Client: The target is an HTH LytTR-type domain-containing protein from Chitinophaga caeni: MSSRISYFYRDGNNVFIRLITGDDYILNQSLDAIETRLDNRYFFRVTRYMIANHDAIIAYHPLKHGKLGLTLRPEYREPVYVSKPTARKFKQWFEV

The starting nanobody is: DVQLVESGGGLVQAGGSLGLSCAASGTTSFLDDLGWYRQAPGKQREMVATSVEYIEPKYADSAKGRFTISRDNAKNTVYLQMNSLKPEDTAVYYCNYGNLLIPPGEGDYWGQGTQVTVSS

Co-folded model of the target and the binder:
Amino acid sequence: MSSRISYFYRDGNNVFIRLITGDDYILNQSLDAIETRLDNRYFFRVTRYMIANHDAIIAYHPLKHGKLGLTLRPEYREPVYVSKPTARKFKQWFEV
Amino acid sequence: DVQLVESGGGLVQAGGSLGLSCAASGTTSFLDDLGWYRQAPGKQREMVATSVEYIEPKYADSAKGRFTISRDNAKNTVYLQMNSLKPEDTAVYYCNYGNLLIPPGEGDYWGQGTQVTVSS
Repeated sequence: MSSRISYFYRDGNNVFIRLITGDDYILNQSLDAIETRLDNRYFFRVTRYMIANHDAIIAYHPLKHGKLGLTLRPEYREPVYVSKPTARKFKQWFEV
Repeated sequence: DVQLVESGGGLVQAGGSLGLSCAASGTTSFLDDLGWYRQAPGKQREMVATSVEYIEPKYADSAKGRFTISRDNAKNTVYLQMNSLKPEDTAVYYCNYGNLLIPPGEGDYWGQGTQVTVSS
């Protein structure tokens, strides 16, 4: 398979794998369970509902109140934010 | 590093069956993709079947209904059961390992191939 995983996300009661191609697959695992299995050099829990591949994050930009907005590949249907409490850890992880 | 060893190829008459196996050794990861590809003389390599951990198998149209991929995660082994074989299934069959969780160009390995010949 030539496609790579861009991010895992929750939508309603389901968790999905989104590939760089934009294809989705249902995964019958929780995000918490997935996070314990992933190599944290490559994946980061960016929000409660999303774990993103480093390579899927094109850019981040500062927002009000210490949040970070993410530009993802492929784009997600709504804006994705890293919360103020998480922002420092995210920057340290992303810039290594 | 992953090493792949295919076996089970051979000569079979049309309508017959063969089972292929591919044993993976070395470091594997969560959600790895073990799959079967084939290449007939003078043709491009094509996907036959893929198996990603926790996801339903995917098959090429030419294989659907006749071939079944399965895997034994304890042995890191993937199998391809091929039934109702046709002369056009004649090809070298390759096992492929893909690691979907790291940057492109890393963690992608191929076996040496095993010949399947279907005589009419």

How does it sit?

Consultant: The model cannot place it reliably. All structures and binding effects here are computed, not measured. Numbering is sequential along each chain, and every change is made to the template, the best nanobody so far.

Client: What does F30D/D33I do in CDR1?

Consultant: Neither original residue has assignable contacts. The mutant ranks lower. Its placement is also uncertain, so no contact explains why.

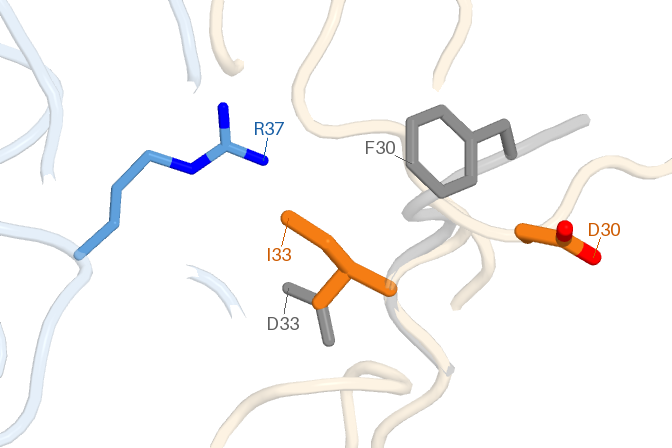
F30D/D33I near target R37, with the old binder laid onto the new pose, old side chains gray, new ones orange and target residues blue. Throughout, dashed lines are the polar contacts of just the one model drawn; the text counts only contacts that most of the models share.

Client: And I55F in CDR2?

Consultant: I55 has no known partner either. The ranking is essentially unchanged and the pose unresolved, so the template stays.

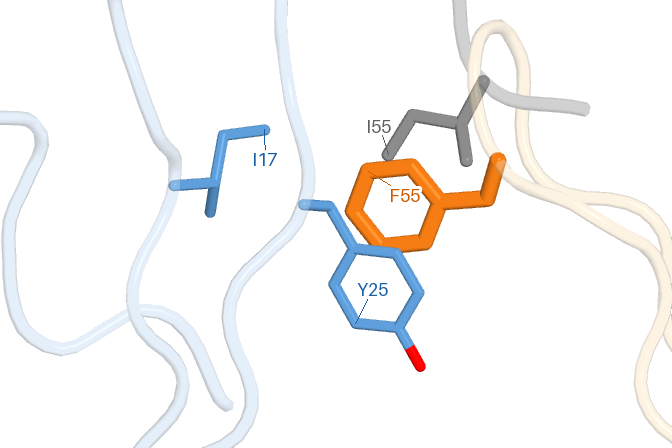
I55F beside target I17 and Y25.

Client: Suppose it comes with a CDR3 change, as I55F/I102V?

Consultant: Both isoleucines lack reliable contacts. This mutant ranks far higher and becomes the template. A pose emerges, with F55 against target strand residues I17, L19 and Y25, and V102 against target Y42. An aromatic ring suits that hydrophobic patch, but I55F alone made little difference, so the smaller valine seems to matter, alone or together with F55.

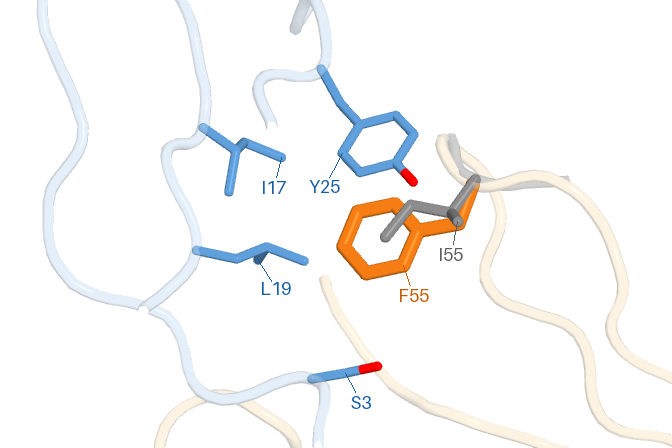
I55F among target S3, I17, L19 and Y25, with the old binder laid onto the new pose.

Client: What about T28S/P103G?

Consultant: T28 in CDR1 has no stable partner, while P103 in CDR3 rests on target Y42. The pair is predicted to weaken binding greatly, and the pose becomes uncertain. Glycine may loosen CDR3, though its effect is not isolated.

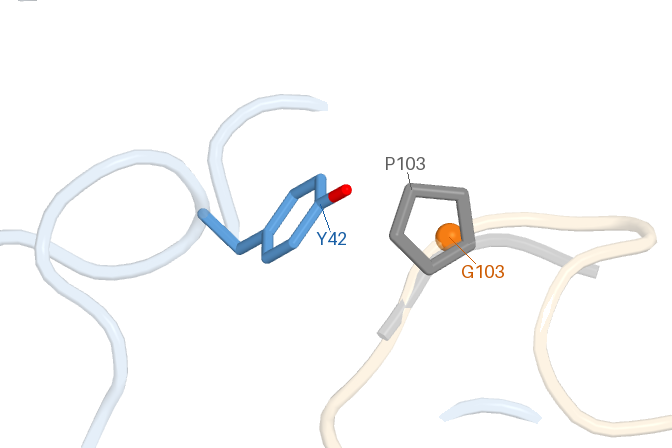
P103G beside target Y42.

Client: How does D33E fare?

Consultant: D33 makes no lasting contact. The mutant is inferior by the score. E33 hydrogen-bonds to target S2, but binder F30 leaves target L38, a loss that may outweigh the new bond.

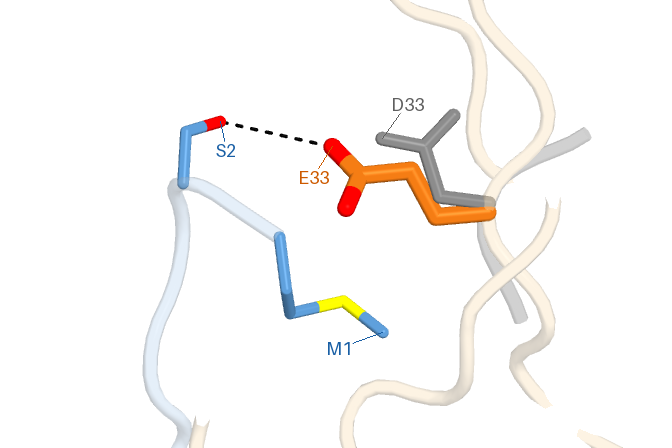
D33E near target M1 and S2.

Client: And L31I/P104S?

Consultant: L31 in CDR1 nestles against target I5, F8 and I17, and P104 in CDR3 meets target R4. This mutant is far less likely to bind, by the model, and has no dependable placement. Isoleucine's branching may fit poorly, or serine may relax the loop.

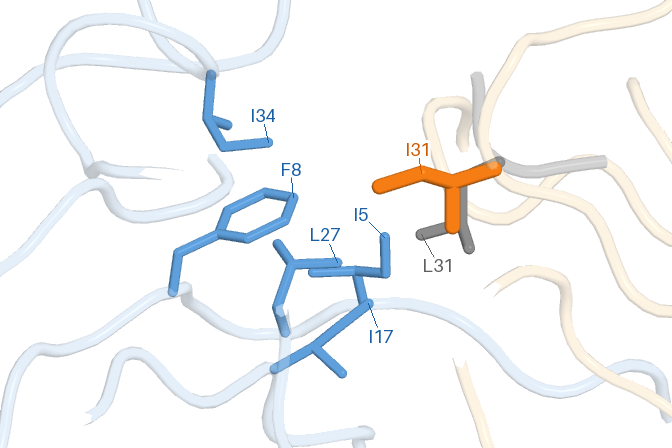
L31I among target I5, F8, I17, L27 and I34.

Client: What happens with P103M?

Consultant: It replaces the proline lying on target Y42. The mutant ranks far lower, without a settled pose. Methionine is also nonpolar, which suggests that proline's shape or rigidity matters here.

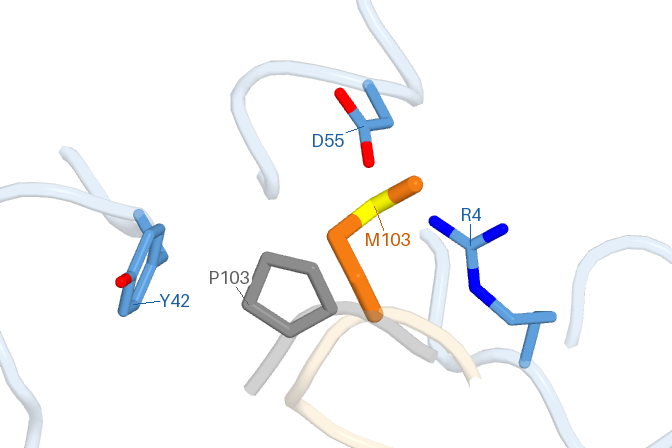
P103M near target R4, Y42 and D55, with the mutant laid onto the template's pose.

Client: What of E56P in CDR2?

Consultant: E56 only grazes target Y25. The change is predicted to strengthen binding and enters the template. P56 lies against Y25, plausibly offering the aromatic ring a better nonpolar surface while steadying the loop.

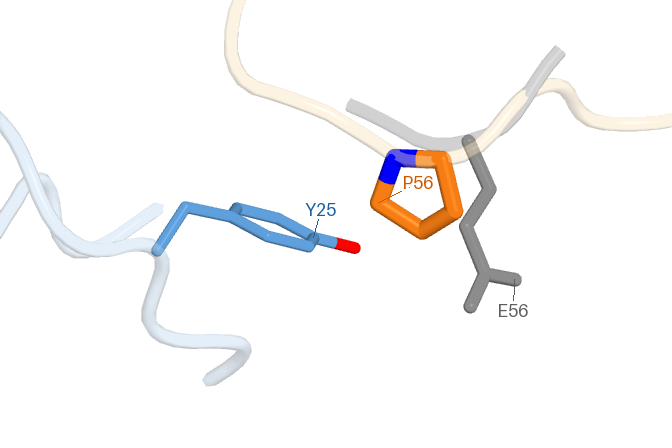
E56P beside target Y25.

Client: And F30N/F55P?

Consultant: F30 leans on target R37 and L38, and F55 covers target I17, L19 and Y25. The mutant is far inferior by the score and cannot be placed confidently. Removing both aromatic rings probably costs much hydrophobic packing, though their shares are unknown.

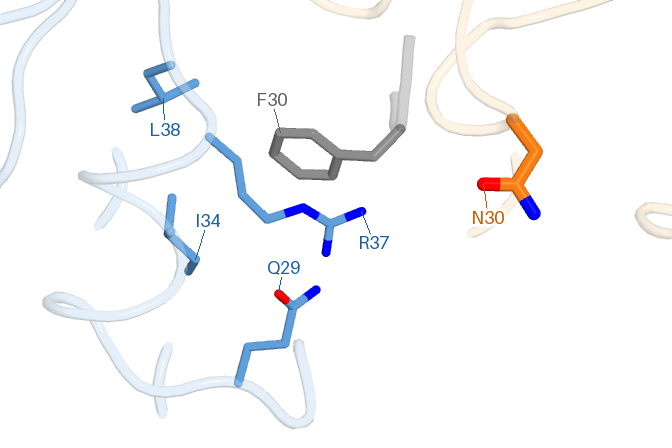
F30N near target Q29, I34, R37 and L38, with the mutant laid onto the template's pose.

Client: What does reversing a CDR2 charge with K58E do?

Consultant: K58 just brushes target S3. The reversal is predicted to weaken binding sharply. E58 touches target M1, and binder F30 shifts from target L38 to I34. Those contacts hardly explain so large a drop, although repulsion from binder D33 might contribute.

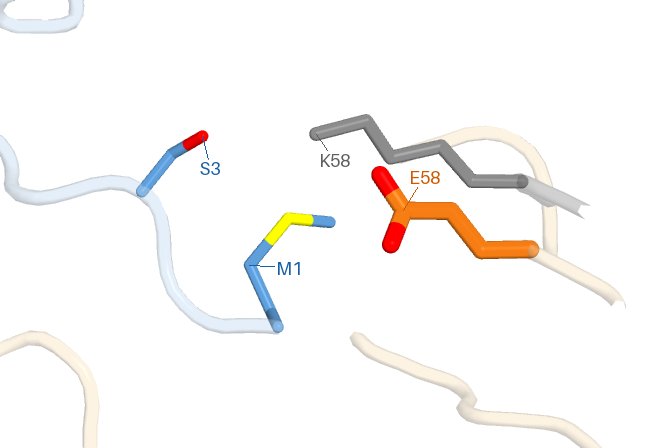
K58E near target M1 and S3.

Client: How about D33E/G105S?

Consultant: Neither D33 nor G105, in CDR3, holds a steady contact. The pair ranks higher and becomes the template. E33 touches target M1 and S2 and hydrogen-bonds to the backbone and side chains of S2 and S3. Binder K58 gains a bond to target S3, while binder N96 and P104 engage target M1. Since D33E alone ranked lower on an earlier template, S105 may help indirectly, despite having no stable partner itself.

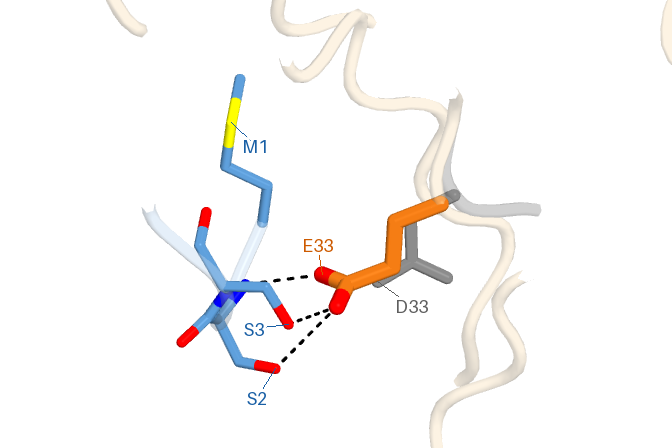
D33E beside target M1, S2 and S3.

Client: And P104L/D108I in CDR3?

Consultant: P104 touches target M1 and R4, and D108 both touches M1 and hydrogen-bonds to its backbone. The mutant is less likely to bind, by the model. Both replacements keep the packing, but isoleucine's side chain cannot make that bond, and binder E33, K58 and E106 each lose a contact. Nonpolar bulk seems a poor substitute for this polar network.

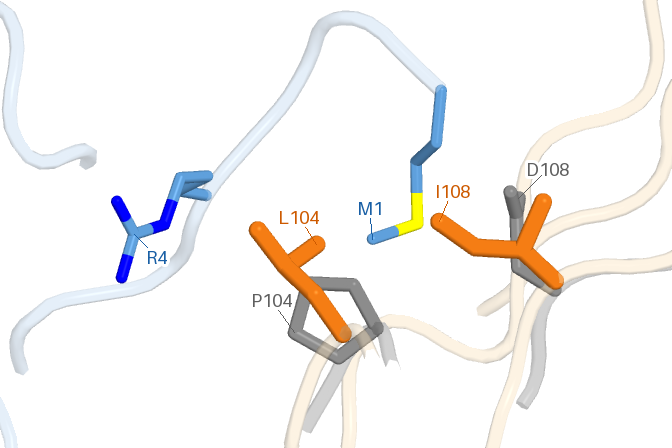
P104L/D108I near target M1 and R4.

Client: What does P57T/K58E give?

Consultant: P57 in CDR2 has no regular partner, whereas K58 now bonds to target S3 and the backbone of S2. This ranks far lower. Neither new residue holds the target, and binder E33 loses part of its grip on those serines, perhaps because the two glutamates repel.

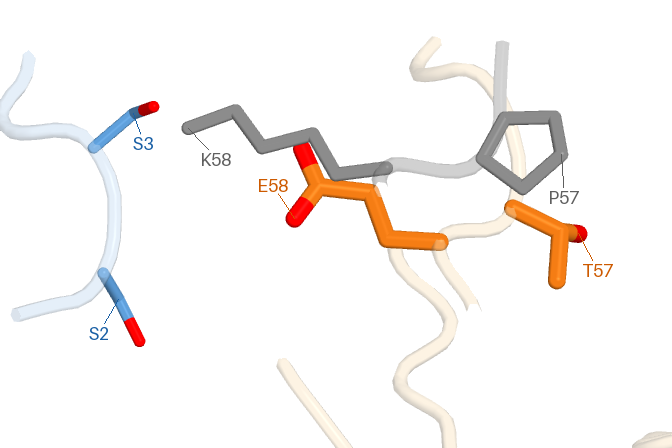
P57T/K58E near target S2 and S3.

Client: And K58E/D108N?

Consultant: K58 bonds to target S2 and S3, and D108 to the backbone of target M1. The mutant is far inferior by the score. Both positions disengage, E33 loses a bond to target S3, and F30 and L31 lose target L38 and I5, respectively. Every mutant carrying K58E has dropped steeply, suggesting that an acid is unwelcome there.

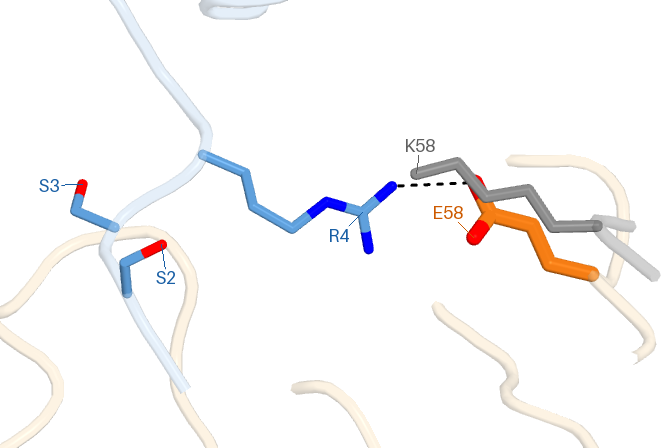
K58E near target S2, S3 and R4.

Client: What about L34M/V52A?

Consultant: L34 in CDR1 has no persistent contact, and V52 in CDR2 skims target S3. The mutant is more likely to bind, by the model, and becomes the template. Neither new residue contacts the target steadily, but F55 now reaches target S3, while F30 loses target L38 and E33 loses target M1. The gain may come from repacking within the binder, and neither change can be credited alone.

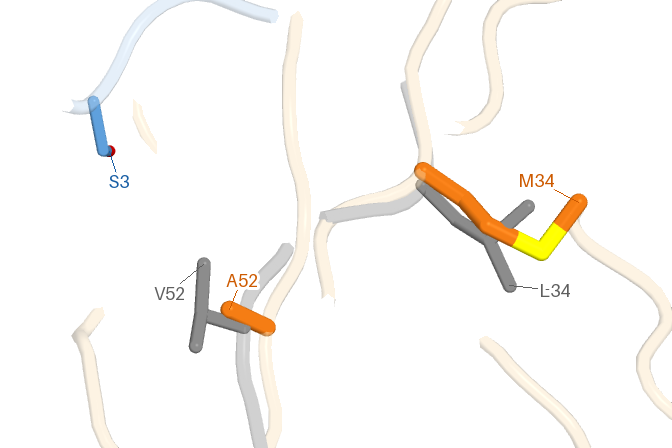
L34M/V52A near target S3.

Client: And L101M/P103I in CDR3?

Consultant: L101 sits against target L38, and P103 against target Y42. The pair is predicted to weaken binding greatly. Both contacts survive, yet binder E33 loses its backbone bonds to target S2 and S3 and its packing on S2. A reshaped CDR3 may disturb the interface farther away.

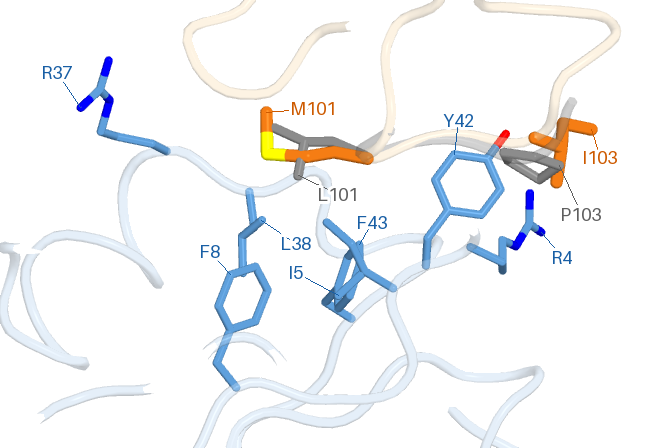
L101M/P103I among target residues including R4, F8, L38 and Y42.

Client: Which design comes out best?

Consultant: The one carrying D33E/L34M/V52A/I55F/E56P/I102V/G105S, which ranks far higher than the start and has a confidently predicted interface: DVQLVESGGGLVQAGGSLGLSCAASGTTSFLDEMGWYRQAPGKQREMVATSAEYFPPKYADSAKGRFTISRDNAKNTVYLQMNSLKPEDTAVYYCNYGNLLVPPSEGDYWGQGTQVTVSS

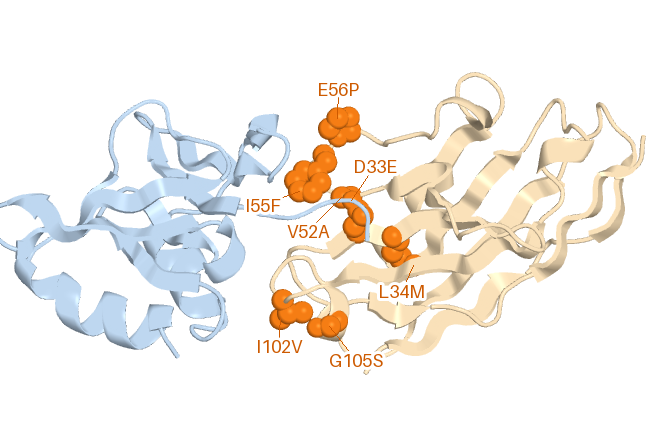
The whole final complex, with the target pale blue, the binder pale orange and side chains that differ from the start as orange spheres.

Client: So what does this target want from a binder?

Consultant: The predictions favor hydrophobic cover for its strands, with binder L31 on target F8 and I17, aromatic F55 on target I17, L19 and Y25, and P56 on target Y25. Binder F30 and L101 extend the packing to target R37 and L38. Target Y42 takes compact V102 and rigid P103, while binder E106 forms a salt bridge with target R41.

At the target's M1, S2 and S3, they favor hydrogen-bonding side chains: binder E33, Y37, T50, K58, N96 and D108, with E33 coming out ahead only alongside S105. They argue against glutamate at binder position 58 and against replacing P103. Less certainly, because those changes came in pairs, they also disfavor losing the binder's F30 and F55 rings or altering L31, P104 and D108.